Tuning a helical minibinder against Cse2/CasB

The target is the type I-E CRISPR-associated protein Cse2/CasB from Desulfovibrio: MENKELTRSQRFVAAVLARCREDKGFAARLRRADNPDTEHYAYGLLVAFGIALERDGERRAHALIGASLSRGKREQDGTLGLGEALRRCVESEEQGEARLRRMLACRSQEEACRMLRPLLALIASRDMPLCHARLLDDLLAFHFDDARRRICLRWAQEFYGKPVPAEPVPGGEEGACDI

The starting design is a 63-residue minibinder: MELTIEELQERFKKEAKKYSEIGKKIMASGSPNVIKQLIKLWKKMDDYNEKYFEKLAELEKKE

Co-folded model of the target and the binder:
């Protein structure tokens, strides 16, 4: 990414982070916006960003991401894709695979947002540097079949395709035994 | 003039539409101050939103 121009999703994330930093009472209210019963706590945010409240997919995705950002302790968005963030939250692939499989099985944006809620809470509790802007873009595109398949493939590749930093090669069996 | 629930909801819709159009213009401007401008707009809408939901809850209790 050589171009420094902020995307719409990046501007959304930056604004949420900036406001949560200056107003902790607001951050506490926004944390609840990922539930249908308290989604109205995000309405001012959504309207200010030109989001029509009747557009369920846009409303849901922005409220979910906003709530997640308000839980975190970071001042800037992170760089990790969802799959890598999940992998780093667990001690082994087995511990994270069930959560990953639930995400990969989602066929609608509504289902994806519902399954993401506890996962984002876990990621925030571990202070993982998730890229929320990318996830928001993914959720906004999730209803397109081709995009959904590419997104889910990327999440799987992020989870499996980059090794967790290699602790298991301390010079034991692998290094010493390969004659 | 005393507000009914319907009049209160209509005011909210008008204000939300106004803020949404302003927000779209800010986003399209390309200004380096976009984030600050959006936060300022957002705070104004939150003030209105809080008052709206407080008043709505009061009127719904009476009905």
């Amino acid at each position: 990414m050589e171009n420094k121009e902020l995307t719409r999703s990046q501007r959304f994330v930056a604004a949420v982070l900036a406001r949560c930093r200056e107003d902790k009472g607001f951050a506490a209210r926004l944390r609840r916006a990922d539930n249908p019963d308290t989604e109205h706590y995000a309405y001012g945010l959504l309207v200010a960003f030109g989001i029509a409240l009747e557009r369920d997919g846009e409303r849901r995705a922005h409220a979910l991401i906003g709530a997640s950002l308000s839980r975190g302790k970071r001042e800037q968005d992170g760089t990790l894709g969802l799959g890598e963030a999940l992998r780093r939250c667990v001690e082994s692939e087995e511990q994270g695979e069930a959560r990953l499989r639930r995400m990969l099985a989602c066929r609608s944006q509504e289902e994806a947002c519902r399954m993401l809620r506890p996962l984002l809470a876990l990621i925030a509790s571990r202070d993982m540097p998730l890229c929320h802007a990318r996830l928001l873009d993914d959720l906004l595109a999730f209803h397109f079949d081709d995009a959904r398949r590419r997104i889910c493939l990327r999440w799987a590749q992020e989870f499996y395709g980059k090794p967790v930093p290699a602790e298991p090669v301390p010079g034991g069996e692998e290094g010493a035994c390969d004659i | 003039m005393e507000l009914t629930i319907e009049e209160l909801q209509e005011r909210f819709k008008k204000e939300a539409k106004k803020y949404s159009e302003i927000g779209k213009k800010i986003m399209a401007s390309g200004s380096p101050n976009v984030i600050k401008q959006l936060i300022k707009l957002w705070k104004k809408m939150d003030d209105y939103n809080e008052k709206y939901f407080e008043k709505l809850a009061e009127l719904e209790k009476k009905e």

Two binder helices lie across a mostly helical site. One stretch of the target presents Arg11, Ala15, Arg19 and Glu22, while another runs from His40 through Gly44, Val47 and Phe49 into a loop at Gly50. All structures and binding effects here are computed, not measured. Substitutions always refer to the binder, and each mutant is compared with the parent, the best design so far.

Where does Ser20Thr + Asp46Asn stand relative to the starting design? Far behind, in predicted binding. In the parent, Ser20 rests on target Gly50 and Asp46 forms a salt bridge with target Arg19; the mutant cannot be placed reliably. Losing the charge may be responsible, but the pair does not separate the two substitutions.

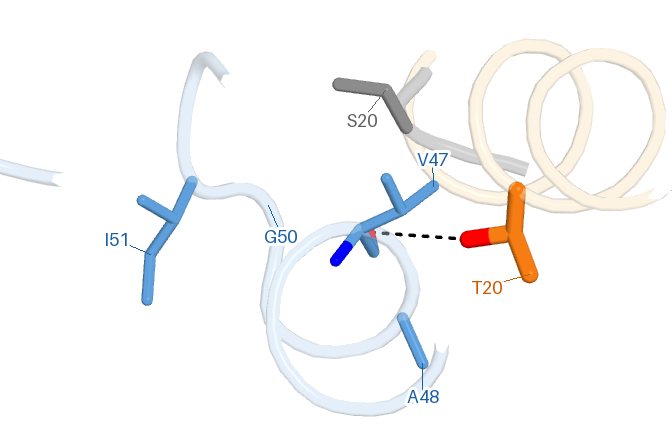
Ser20Thr, with the old side chain gray, the new one orange, and target Val47, Ala48, Gly50 and Ile51 blue. Throughout, dashed lines are the polar contacts of just the one model drawn; the text follows the consensus of the predictions, so the two can differ.

Does Asp46Gln weaken predicted binding? Yes, it does. The mutant's position on the target is uncertain, so its contacts cannot be read. Neutral glutamine cannot reproduce the salt bridge to target Arg19, which suggests that this charge pairing matters.

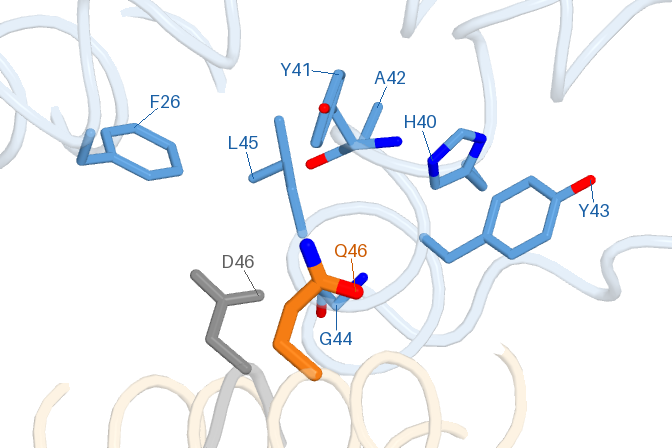
Asp46Gln, laid onto the parent's pose, near target Phe26 and His40 through Leu45.

How does Ser20Thr + Leu38Ile change binding? It boosts predicted binding, and this mutant becomes the parent. Thr20 keeps serine's contact with target Gly50, while Ile38 touches target Ala48 as well as leucine's partner, Phe49. Snugger hydrophobic packing is a plausible reason, though neither substitution can be credited alone.

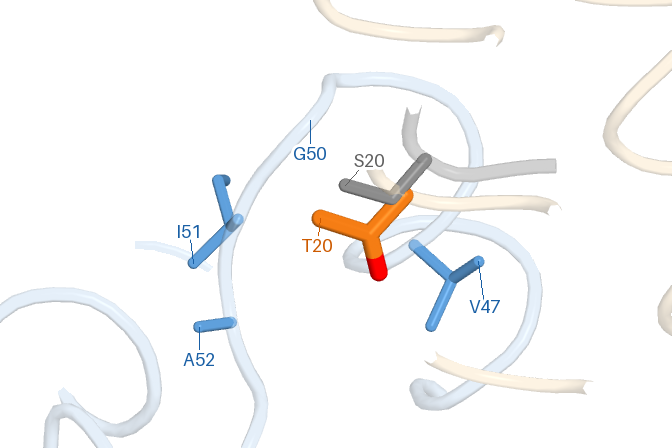
Ser20Thr beside target Val47, Gly50, Ile51 and Ala52.

Would one expect Ile38Val + Lys43Asn to bind less well than the parent? Yes, weaker binding is expected. Val38 still meets target Ala48 and Phe49, and binder Phe12 gains target Tyr43, but position 43 trades a salt bridge with target Glu22 for a hydrogen bond to Arg19. Either the lost charge or valine's smaller volume could account for the decline.

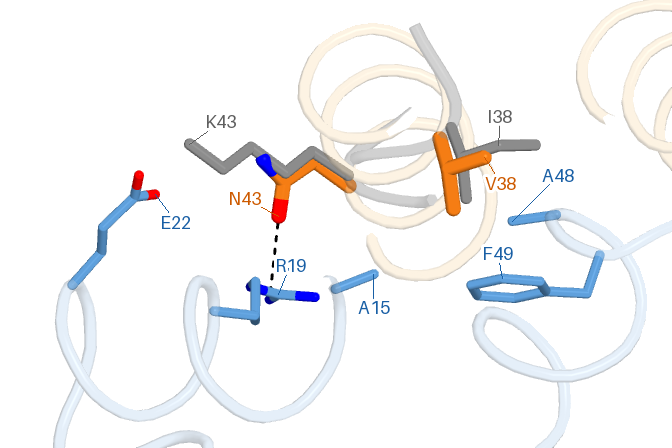
Ile38Val + Lys43Asn with target Arg19, Glu22, Ala48 and Phe49.

Where does Thr20Val stand against the parent? About level in predicted binding, so threonine stays. Valine extends the contact from target Gly50 to Val47 and Ile51, and binder Phe12 reaches target Tyr43. The added contacts bring no clear gain, and threonine's hydroxyl appears dispensable.

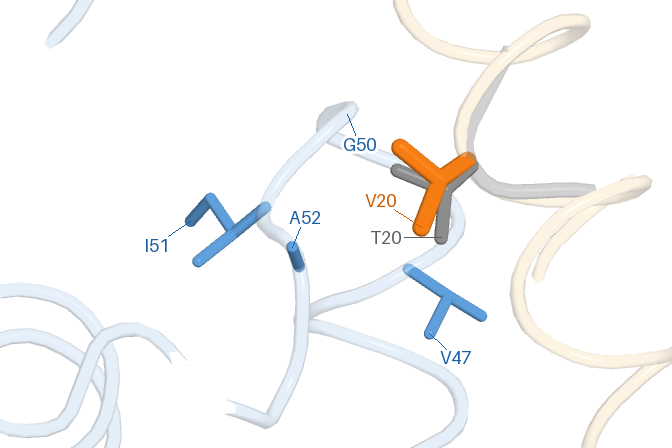
Thr20Val beside target Val47, Gly50, Ile51 and Ala52.

Does Thr20Met + Gly23Asp weaken predicted binding? Yes, severely. The parent's Thr20 sits on target Gly50 and its Gly23 grazes target Val47, Ala48 and Gly50, whereas the mutant has no dependable placement. Larger side chains may crowd this close approach, and aspartate would bring charge to a nonpolar surface.

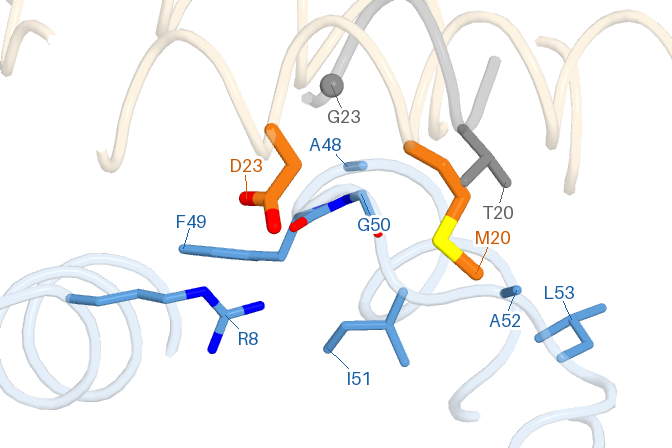
Thr20Met + Gly23Asp, laid onto the parent's pose, near target Arg8 and Ala48 through Leu53.

What does Met45Phe do to binding? It improves predicted binding and is carried forward. Phenylalanine keeps methionine's contacts with target Gly44 and Val47 and adds Tyr43. Binder Phe12 also gains that tyrosine, while binder Met27 loses its packing against target Arg11. A flat, rigid ring probably covers the surface over the glycine better than a flexible chain.

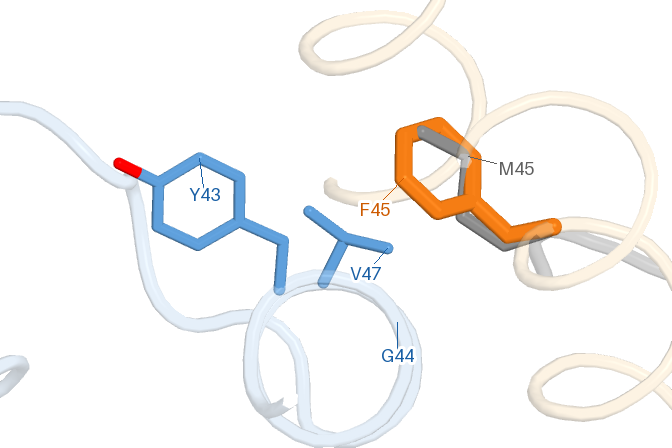
Met45Phe with target Tyr43, Gly44 and Val47.

Is Gly23Met + Phe53His expected to bind less well than the parent? Yes, much weaker binding is predicted. In the parent, Gly23 skims target Val47 through Gly50, and Phe53 lies against target His40 and Tyr43. No trustworthy arrangement emerges for the mutant. Bulk at position 23 is again a suspect, but so is the more polar ring at 53.

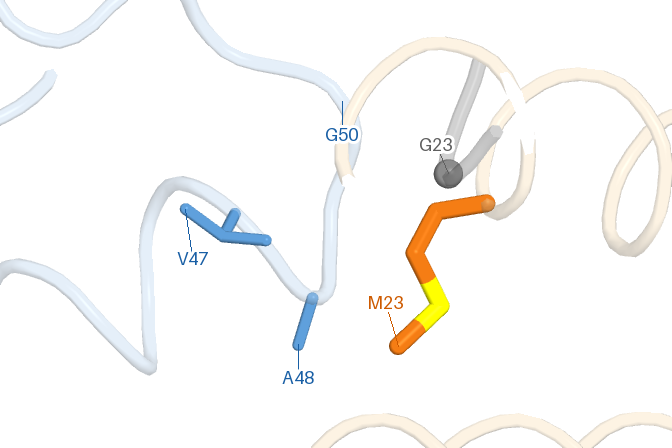
Gly23Met near target Val47, Ala48 and Gly50.

How does Phe45Pro compare with the parent? It falls far behind in computed binding. Proline still touches target Gly44 and Val47 but gives up Tyr43. Binder Phe12, Trp42 and Lys43 lose packing against target Tyr43, Gly44 and Arg19, respectively. New contacts, including a salt bridge from binder Asp46 to target Arg29, do not compensate. Proline lacks a backbone amide hydrogen and probably distorts the binder's second helix.

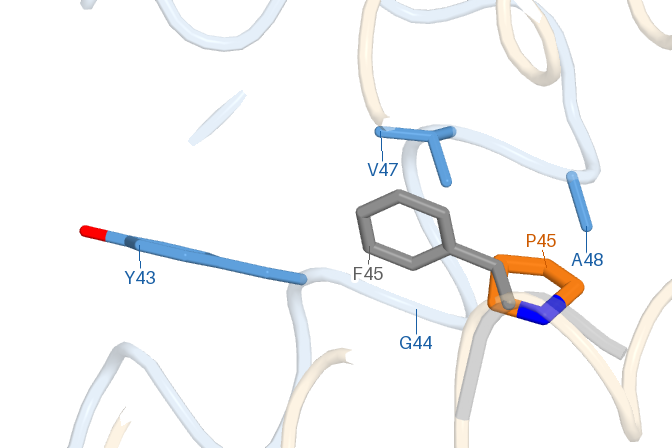
Phe45Pro with target Tyr43, Gly44, Val47 and Ala48.

Does Lys43Arg weaken predicted binding? No, it looks unaffected, and the parent is retained. Like lysine, arginine lies against target Arg19 and forms a salt bridge with Glu22. Its charge comes close to the like charge of Arg19, yet either basic side chain seems to serve.

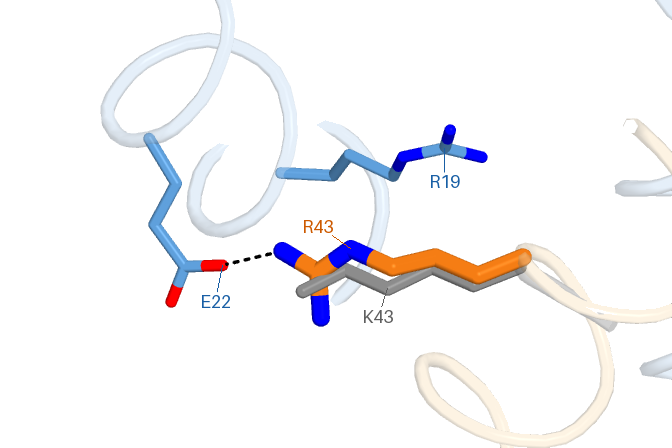
Lys43Arg with target Arg19 and Glu22.

How does Met27Glu change binding? It leaves predicted binding about as it is, so it is not adopted. Glutamate keeps methionine's contact with target Phe49, loses Arg8 and forms a salt bridge with Arg11. The new pairing may only repay the cost of drawing a charge away from water.

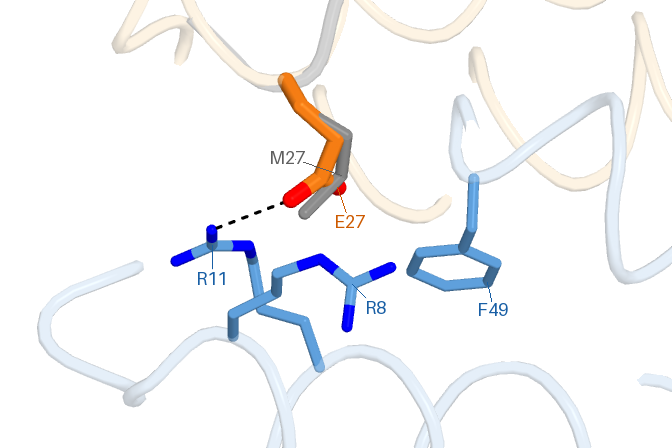
Met27Glu with target Arg8, Arg11 and Phe49.

Is Met27Leu expected to bind less well than the parent? No, better binding is predicted, and leucine joins the parent. It stays against target Phe49 and drops methionine's contact with Arg8, so the contacts do not explain the gain. Perhaps the less flexible leucine gives up less freedom when it settles against the ring.

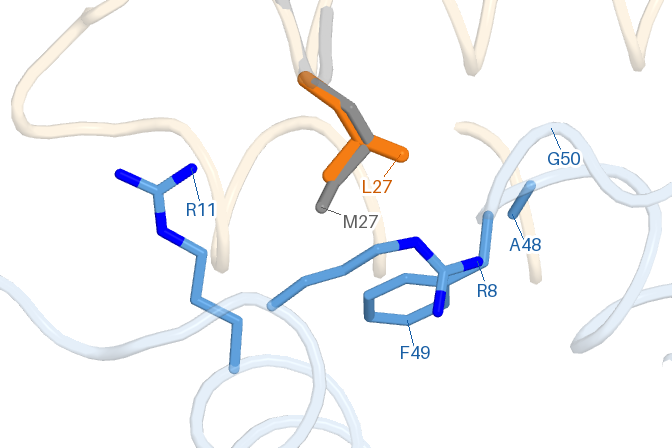
Met27Leu near target Arg8, Arg11 and Phe49.

Where does Lys17Arg + Asp46Gln stand relative to the parent? Behind it, in modelled binding. Arg17 forms a salt bridge with target Glu54, where lysine had no lasting contact, while Gln46 exchanges the salt bridge to target Arg19 for packing against Phe26. The new charge pair apparently cannot replace the old one.

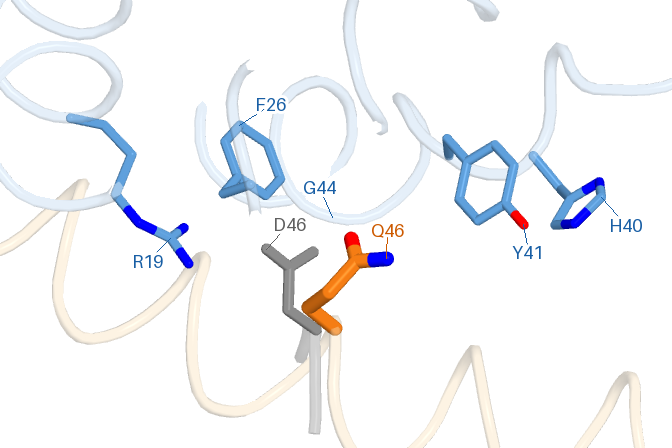
Asp46Gln near target Arg19, Phe26, His40 and Gly44.

Does Glu21Ala + Trp42Asp weaken predicted binding? No, it is about the same, and the parent stays. Position 21 has no steady target contact either way. Trp42 spans target Ala15, Val16, Arg19, Phe26, Gly44 and Leu45. Aspartate keeps the packing against Gly44 and Leu45, pairs with Arg19 and hydrogen-bonds to the Leu45 backbone, while binder Ile39 gains target Ala18. These interactions may offset the loss of the large ring.

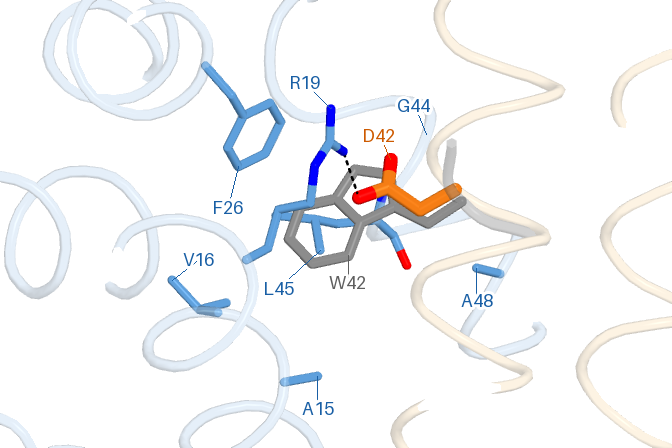
Trp42Asp among target Val16, Arg19, Phe26, Gly44 and Leu45.

What does Asp46Gln alone do to the current parent? It erodes predicted binding. Glutamine touches target Phe26 and hydrogen-bonds to the Gly44 backbone, and binder Glu50 pairs with target Arg29, but the salt bridge to target Arg19 is gone. The isolated substitution supports the inference that this bridge is worth more than its replacements.

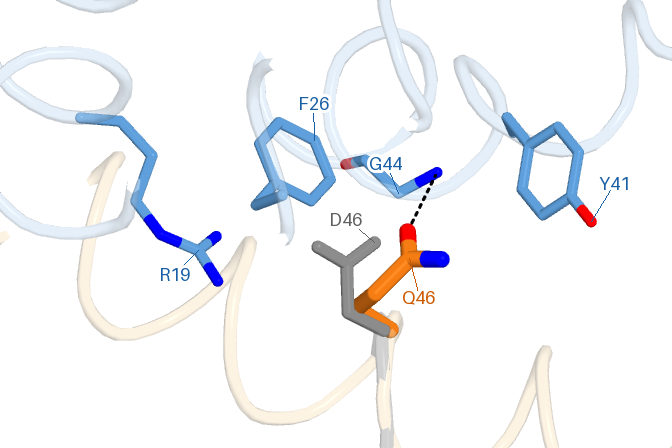
Asp46Gln near target Arg19, Phe26, Tyr41 and Gly44.

Would one expect Ile35Trp to bind less well than the parent? Yes, weaker binding is predicted. Tryptophan retains isoleucine's contacts with target Arg11 and Ala15 and adds Ala14, so no lost contact explains the result. The bulky ring may fit awkwardly against this helix.

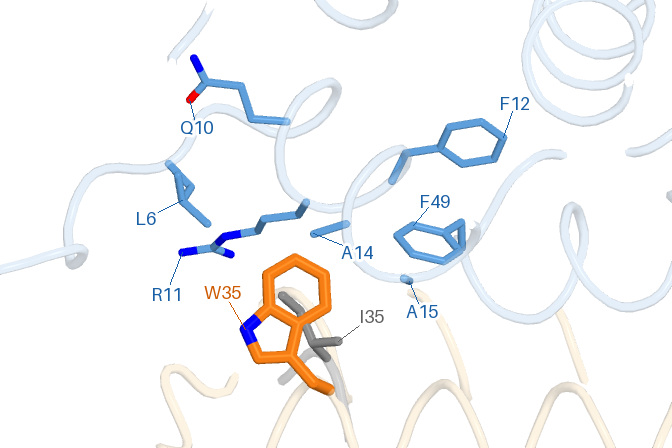
Ile35Trp near target Arg11, Ala14, Ala15 and Phe49.

Where does Lys17Arg stand on its own? Level with the parent in predicted binding, so lysine remains. Arginine again makes the salt bridge to target Glu54 that lysine lacks. A charge pair at the rim, probably exposed to water, seems to add little.

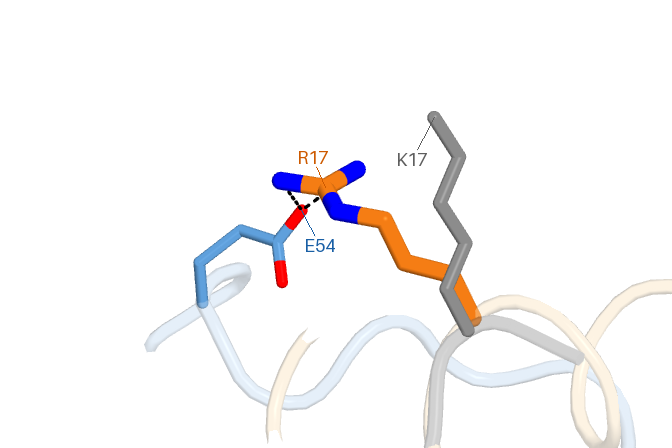
Lys17Arg with target Glu54.

The best design carries Ser20Thr + Met27Leu + Leu38Ile + Met45Phe, has a confidently modelled interface and is predicted to bind far better than the start: MELTIEELQERFKKEAKKYTEIGKKILASGSPNVIKQIIKLWKKFDDYNEKYFEKLAELEKKE

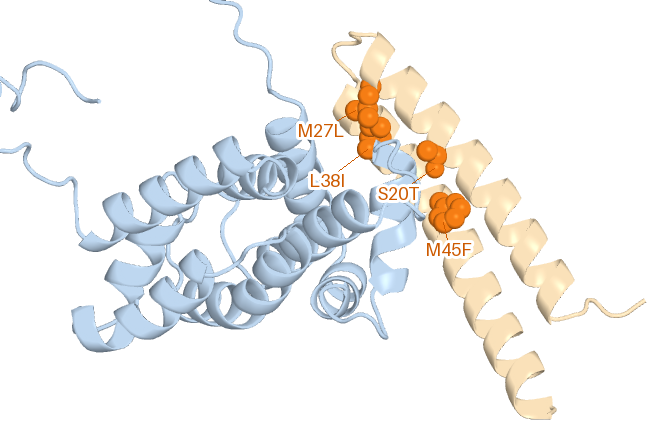
The final complex, with the target pale blue, the binder pale orange and the side chains that differ from the start as orange spheres.

The predictions favor a binder that covers the target from Tyr43 to Phe49 with well-fitted hydrophobic side chains. Binder position 45 does best with phenylalanine, over target Tyr43, Gly44 and Val47, and position 27 with leucine, against target Phe49. Binder Thr20 and Ile38 help as a pair, and valine also serves at 20. The binder's Phe12 and Phe53 touch target Tyr43 too, though neither is tested alone.

Among polar contacts, the predictions most clearly favor binder Asp46 facing target Arg19. Lysine or arginine at position 43 suits target Glu22. Binder Trp42 covers a broad patch, yet aspartate is tolerated there alongside Glu21Ala, and extra salt bridges from positions 17 and 27 bring no evident benefit.

The binder changes to avoid are neutral amides at 46, proline at 45 and tryptophan at 35. Keeping Gly23 also looks prudent, although both replacements come with a second substitution. Against this target, fit and the placement of charge appear to matter more than simply adding contacts.